Engineer: The target is a SnoaL-like domain-containing protein from Enterococcus.

Its sequence is: MIEKERARRIADEVVTYFLSHDCTDITSQMTFKEVGFTAKVCGPCPERPADLEHFIDMLNTPRDITLENYYVELLGGHQTIHEEKDYYLLGLMIDEATIVFEDDFLTVHLFRKTYGQGN

The starting nanobody, numbered sequentially along the chain, is: EVQLQASGGGFVQPGGSLRLSCAASGAIVYVNAVGWFRQAPGKEREFVSAIRTRRGETHYYADSVKGRFTISRDNSKNTVYLQMNSLRAEDTATYYCAWLLYSLTTEGALYWGQGTQVTVSS

Structure prediction before any mutation:
């Protein structure tokens, strides 16, 4: 319930990243496993996003599980235009990322570990 | 399409050394982890070594290769190396590299390279 809603918001924020760069033919795939949630968001992007390195740096923000309810309420809550804090908040809620841009095609892979219920 | 290229395999006598390379050609890429796996004829693909770079750099090795193999990364070329020393006959296999998302298993692999053959014999 809560974890699925967090996962949806995380994936939606990546979709918003694509839309903010006029990448409008988007595929989003979410997979829930025992160990966690993976997301793959991909599509053609005619030009390499100018802020791609910054996006990558923000996704490398160490995850902070202690205040995730607070972070998820802030993620994307103002508008459809990305703000720098939205990239940072996304990093706070994921464990791993892989990003590929090749042949005018952008692919973002995310992984979020599921904590808690087996213990 | 991301294409990984594993290279550097060959024939070597026991006790010898080889250096394998894994590179992505032509792509702009961010990847947290790159791993090496190997598969001998009639056996399943098994983990050998990995390097993970999120929150610092961490090196992983299968017990069978610890102390003999060293994994490293060239940050400027997005290239990962596996230095294999003190090679043994049981190291004979096709070696594959993979980009890993969340685990050091074949399940966690996003993209695979073509294999490079390593043969250790007298």
């Amino acid at each position: 319930m809560i974890e699925k809603e967090r996962a949806r918001r995380i994936a939606d924020e990546v979709v918003t990243y694509f839309l903010s760069h006029d990448c409008t033919d988007i595929t989003s795939q979410m997979t829930f496993k025992e160990v966690g949630f993976t997301a793959k968001v991909c599509g053609p992007c005619p030009e390499r996003p100018a802020d791609l390195e910054h996006f990558i740096d923000m996704l490398n923000t160490p995850r902070d599980i202690t205040l995730e309810n607070y972070y998820v309420e802030l993620l994307g809550g103002h508008q459809t235009i990305h703000e720098e804090k939205d990239y940072y908040l996304l990093g706070l809620m994921i464990d791993e990322a892989t990003i590929v841009f090749e042949d005018d095609f952008l692919t973002v892979h995310l992984f979020r570990k599921t904590y808690g219920q087996g213990n | 399409e991301v294409q990984l290229q594993a290279s550097g395999g060959g024939f070597v006598q026991p006790g010898g050394s080889l250096r394998l390379s894994c590179a992505a050609s032509g792509a702009i890429v961010y990847v947290n982890a790159v791993g090496w796996f190997r598969q001998a004829p009639g056996k399943e693909r098994e983990f050998v070594s990995a390097i993970r770079t999120r929150r610092g750099e961490t090196h992983y090795y299968a017990d069978s290769v610890k102390g003999r193999f060293t994994i490293s990364r060239d940050n400027s070329k997005n290239t990962v190396y596996l230095q294999m020393n003190s090679l043994r006959a049981e190291d004979t296999a096709t070696y594959y590299c993979a980009w890993l998302l969340y685990s050091l298993t074949t399940e966690g692999a996003l993209y695979w390279g073509q294999g490079t053959q390593v043969t250790v014999s007298s």

Analyst: All structures and outcomes here come from computation, not from experimental measurement.

Engineer: What does I28T/R54K do in the first round?

Analyst: It is predicted to strengthen binding and is carried forward. In CDR1, T28 keeps the backbone hydrogen bond to target F101, adding a hydrogen bond to R48 and contact with L52. In CDR2, arginine bonds to the target backbone at L59, T61 and D95, whereas lysine reaches L59, T61, G91 and I94. Either mutation could supply the gain.

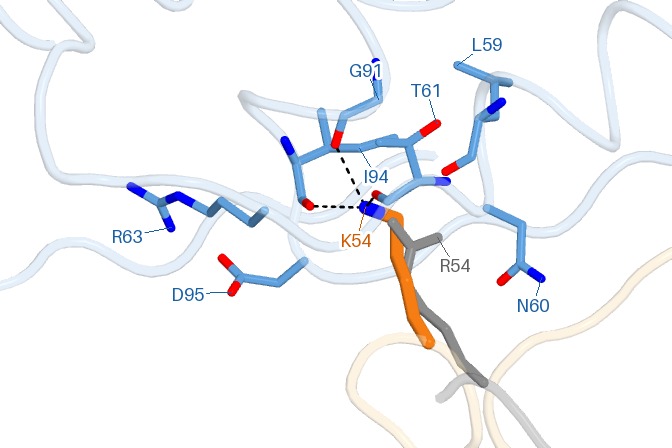
R54K is shown near target L59, T61, G91 and I94, with the old side chain gray, the new one orange and target residues blue. Here and below, any dashes link polar atoms that lie close in one sampled model; the description keeps to bonds found in a majority of the models.

Engineer: What about adding A33L/R55G?

Analyst: The calculation favors it, making this the best design so far. Leucine in CDR1 rests against target E96, which alanine hardly reaches. In CDR2, losing R55 costs a salt bridge to target D95 but removes a positive charge near target R63, and the glycine backbone bonds to target N60. Better packing and less repulsion may both contribute.

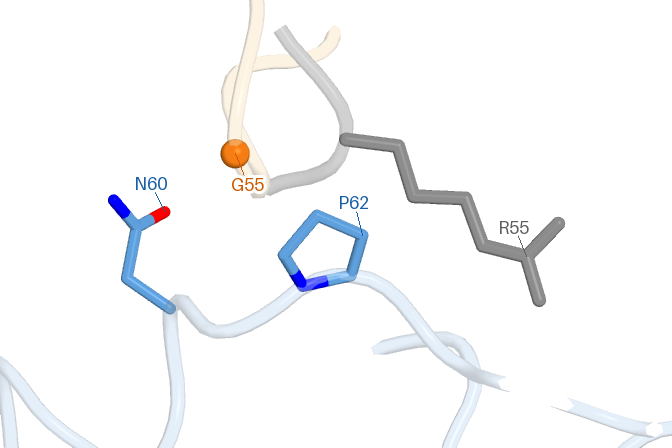
R55G is shown beside target N60 and P62, with the old binder laid onto the new pose.

Engineer: How does Y30R/Y102D fare?

Analyst: It is predicted to weaken binding and is dropped. In CDR1, R30 gains a salt bridge to target D57 but loses tyrosine's packing against A97 and I99. In CDR3, D102 pairs with target K33 and still touches T38 and F111. The new charge pairs apparently fail to repay the lost aromatic packing.

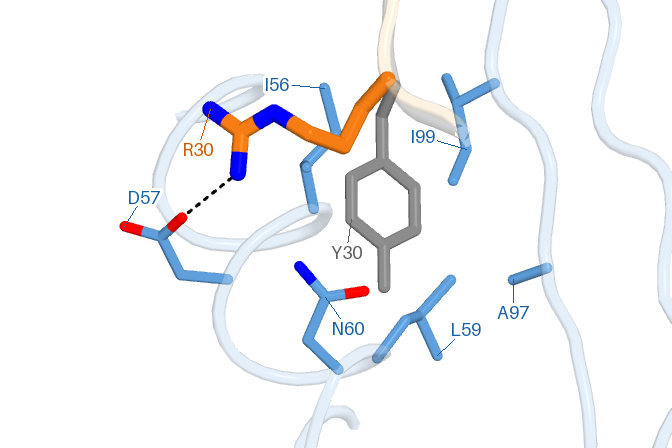
Y30R is shown with target I56, D57, A97 and I99.

Engineer: And V29N/L101Y?

Analyst: That pair is strongly disfavored by the calculation. Binder position 29 only grazes the target with either residue. L101 in CDR3, however, nestles among target T38, E96, H109, L110 and F111, and tyrosine retains only T38 and H109. Its larger, polar ring probably fits this patch poorly.

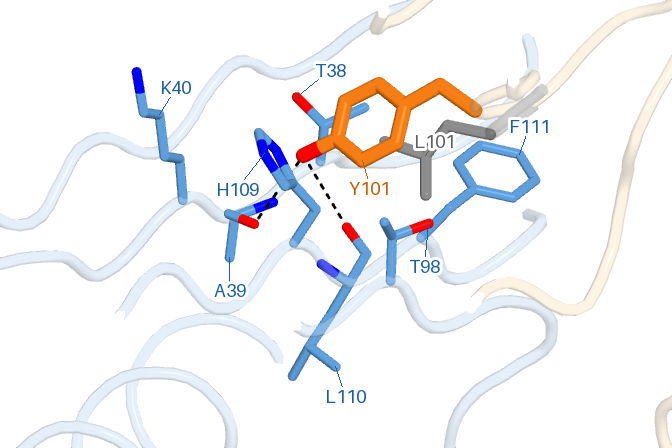
L101Y is shown with target T38, H109, L110 and F111.

Engineer: What happens with G26L/L33V?

Analyst: Predicted binding is essentially unchanged, so neither mutation is kept. L26 in CDR1 reaches target V100 and E102, where glycine has no stable contact. V33 touches target E96 as leucine does, while binder N32 loses its hydrogen bond to that glutamate. The added contacts bring no net gain.

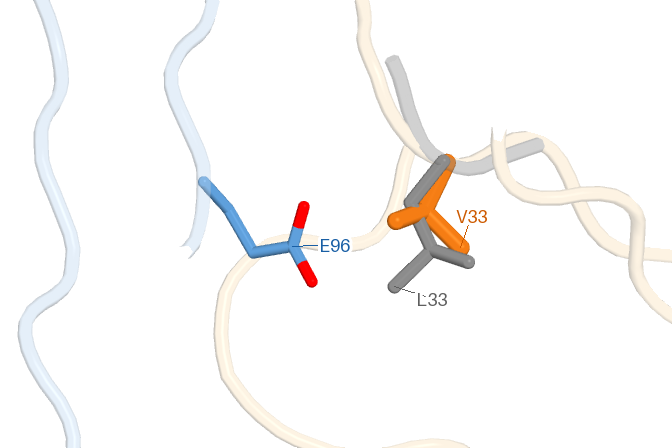
L33V is shown beside target E96.

Engineer: What does L101P/Y111N do in CDR3?

Analyst: It is predicted to weaken binding greatly. Proline only brushes target E96, H109 and F111, giving up leucine's close packing. Binder Y111 has little contact to begin with, and asparagine has none that persists. The loss of leucine is the likelier cause, perhaps compounded by proline constraining the loop.

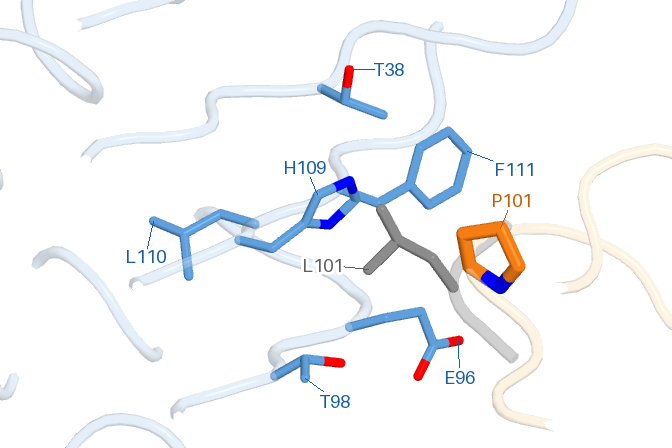
L101P is shown with target T38, E96, H109 and F111.

Engineer: How about T28V/K54L?

Analyst: The calculation strongly disfavors it. Valine resembles threonine in shape but lacks its hydroxyl, and loses both the hydrogen bond to target R48 and contact with L52. L54 merely touches target N60. With no amino group on its side chain, it cannot bond to the backbone carbonyls that lysine reaches, so both mutations remove polar contacts that probably matter.

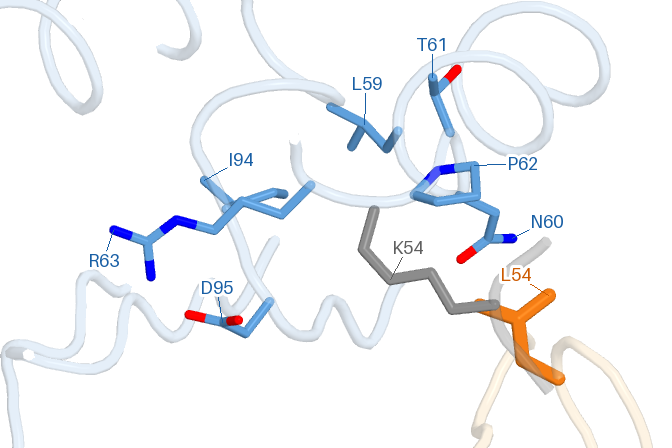
K54L is shown with target L59, N60, T61 and I94.

Engineer: What is the outcome for Y30K/L101F?

Analyst: Binding is predicted to be much weaker. K30 keeps the backbone bond to target I99 and touches I56 and N60, but no longer packs against A97 or I99. Nearby, binder N32 loses its hold on target E96. F101 meets the same target residues as leucine, so the contacts do not reveal whether its ring shares the blame.

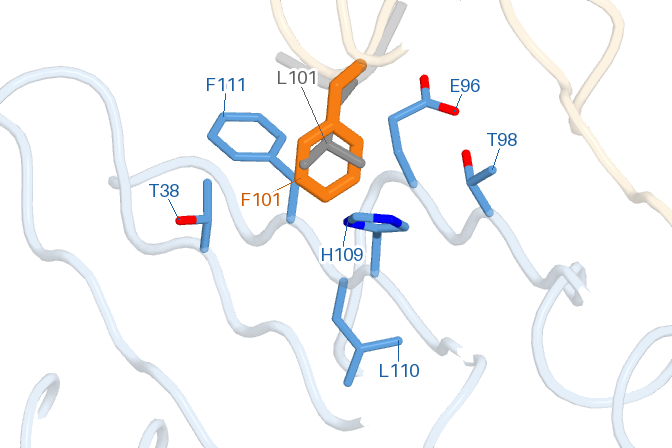
L101F is shown with target T38, E96, H109, L110 and F111.

Engineer: And Y30K/L100D?

Analyst: It is heavily disfavored by the calculation. Beforehand, binder Y30 lies against target I56, A97 and I99, while L100 in CDR3 only skims target T98. The mutant cannot be placed reliably on the target, so there are no new contacts to explain the result.

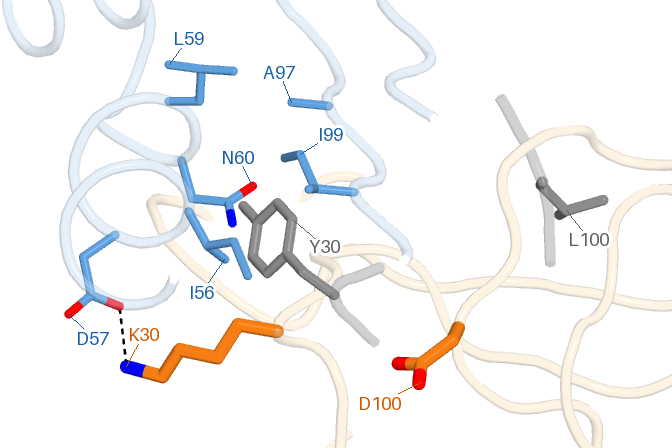
Y30K/L100D is shown with target I56, N60, A97 and I99.

Engineer: What comes of N32S/L110I?

Analyst: This pair is predicted to strengthen binding and becomes the best design so far. In CDR1, serine preserves asparagine's hydrogen bonds to target E96 and the A97 backbone, and adds a bond from its own backbone to A97. The smaller side chain may let the loop settle against the target strand. In CDR3, I110 touches target T98 and H109 just as leucine does, though it could still contribute.

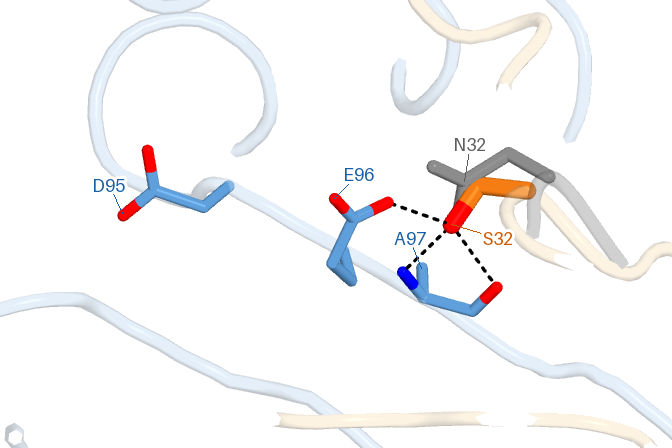
N32S is shown with target D95, E96 and A97.

Engineer: On that design, what does Y30I/K54T do?

Analyst: It is predicted to weaken binding sharply. I30 retains target I56 and the backbone bond to I99, but loses tyrosine's contacts with N60 and A97. T54 touches only target N60, forfeiting lysine's bonds to L59, T61, G91 and I94. Since threonine is polar, this site may call for reach and positive charge as well, although the mutations are not separated.

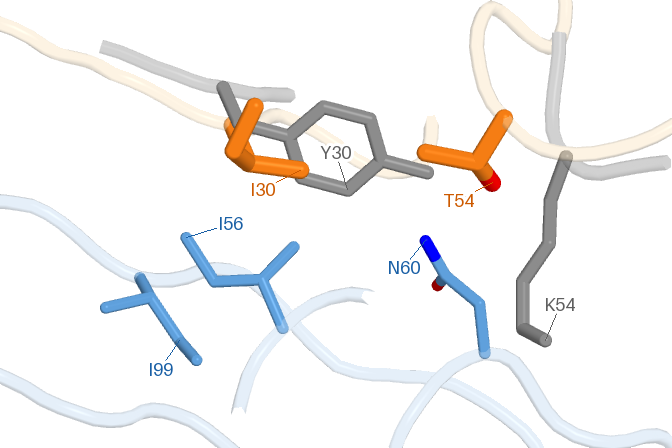
Y30I/K54T is shown with target I56, N60 and I99, with the old binder laid onto the new pose.

Engineer: How does T28W/L101Y compare?

Analyst: The calculation disfavors it by a wide margin. Tryptophan spreads across target R48, L52, E53 and I56 but gives up threonine's hydrogen bond to R48. Y101 gains a hydrogen bond to target H109 while losing E96, L110 and F111. Both rounds containing L101Y fare very poorly, which suggests that tyrosine is a bad fit there.

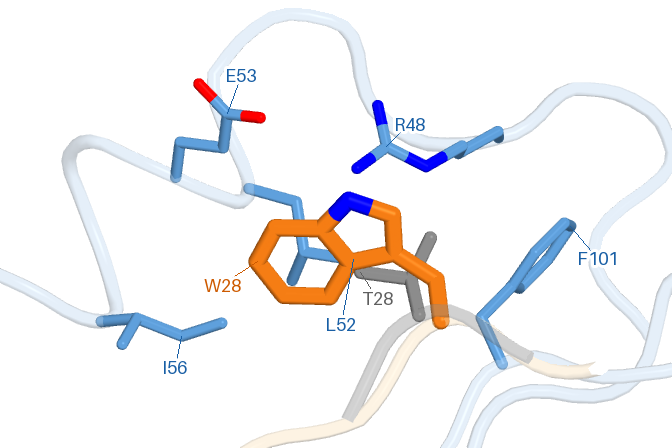
T28W is shown with target R48, L52, E53 and I56.

Engineer: What about S32Y/T53H?

Analyst: Predicted binding weakens substantially. Y32 bonds to the target backbone at I56 and N60 but loses serine's hydrogen bond to E96. It also packs against target N60 and A97, while binder Y30 stops doing so, suggesting that the rings compete for space. Position 53 in CDR2 scarcely meets target N60 with either residue.

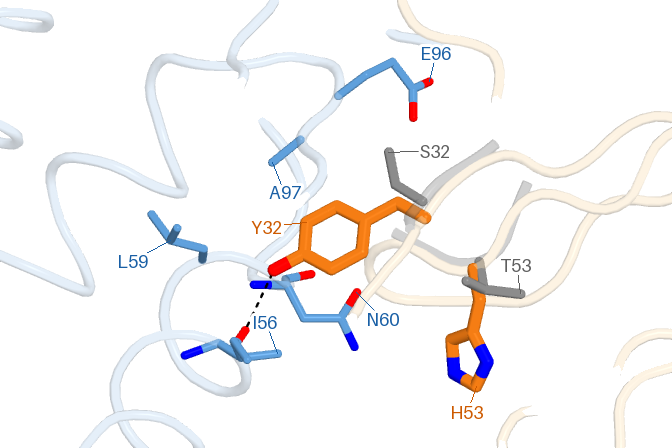
S32Y/T53H is shown with target I56, L59, N60, E96 and A97.

Engineer: And T28I/L33A, which restores two starting residues?

Analyst: It is disfavored by the calculation. Isoleucine loses the hydrogen bond to target R48 and contact with L52, and alanine falls almost out of reach of target E96. Binder S32 also loses its bond to E96. This supports keeping T28 and L33, without showing which matters more.

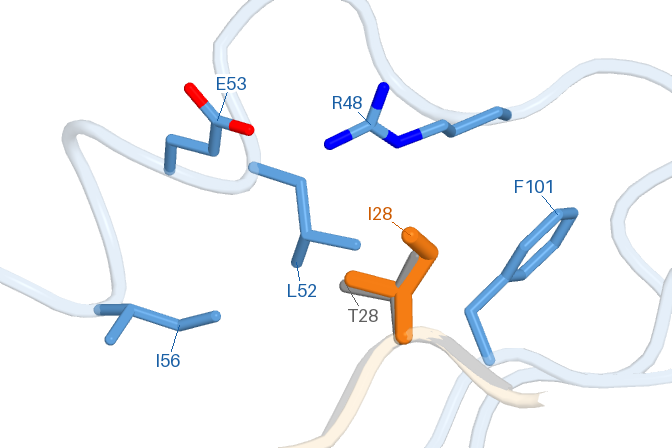
T28I is shown with target R48, L52 and F101.

Engineer: What does Y102D/Y111K give?

Analyst: The calculation finds little difference, and the pair is not adopted. D102 trades tyrosine's packing against target K33 for a salt bridge, keeping T38 and F111. K111 loses only faint contacts with target T107 and H109. Aspartate seems tolerated, which points toward Y30R as the liability in the earlier Y30R/Y102D round.

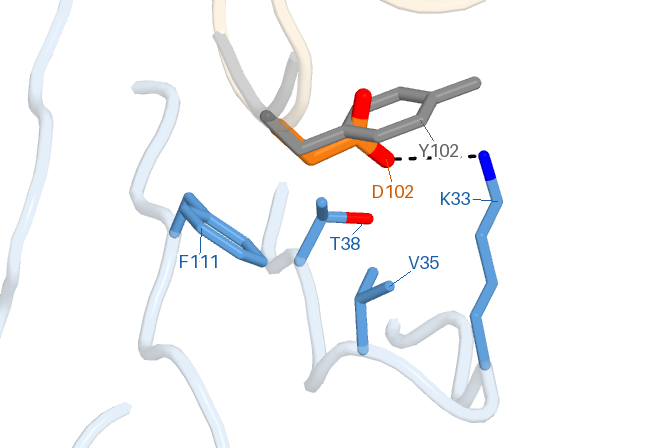
Y102D is shown with target K33, T38 and F111.

Engineer: How does Y30Q/L33R turn out?

Analyst: It is predicted to weaken binding. Glutamine touches target I56 and I99 but lacks tyrosine's hydrogen bond to N60 and its packing against N60 and A97. R33 replaces leucine's packing with a salt bridge to target E96. Again, a new charge pair does not appear to compensate for removing binder Y30.

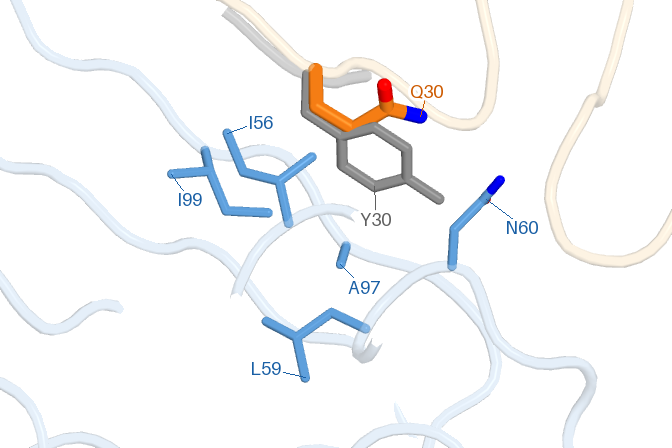
Y30Q is shown with target I56, N60, A97 and I99.

Engineer: Which design is best overall?

Analyst: The one carrying I28T/N32S/A33L/R54K/R55G/L110I. It is predicted to bind much more strongly than the starting nanobody, and its interface is modelled with confidence.

Its sequence is: EVQLQASGGGFVQPGGSLRLSCAASGATVYVSLVGWFRQAPGKEREFVSAIRTKGGETHYYADSVKGRFTISRDNSKNTVYLQMNSLRAEDTATYYCAWLLYSLTTEGAIYWGQGTQVTVSS

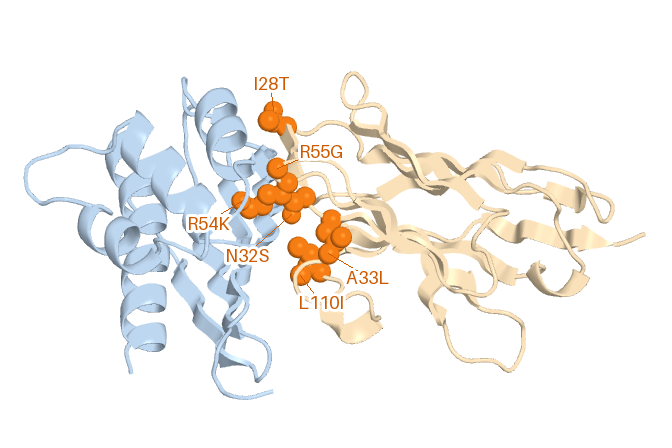
The whole final complex is shown with the target pale blue, the binder pale orange and the side chains that differ from the start as orange spheres.

Engineer: What does this target want from a binder?

Analyst: The predictions favor a CDR1 whose backbone pairs with the target strand at A97, I99 and F101. Along that loop, they favor threonine at 28 to bond with target R48, tyrosine at 30 to cover target I56, N60 and A97, and a small polar residue at 32. Target E96 is met by leucine, or perhaps valine, at binder position 33 and by a salt bridge from binder R52.

In CDR2, they favor lysine at 54 reaching the target's backbone carbonyls, followed by glycine. In CDR3, they favor leucine at 101 against target T38, H109 and F111, and an aliphatic residue at 110 against target T98 and H109. Binder positions 26, 102 and 111 look more permissive.

Because the mutations come in pairs, these individual preferences are inferences. With that caveat, the predictions argue against replacing binder Y30 or L101, placing a short or nonpolar side chain at 54, or crowding position 32, even when the mutation offers a new hydrogen bond or salt bridge.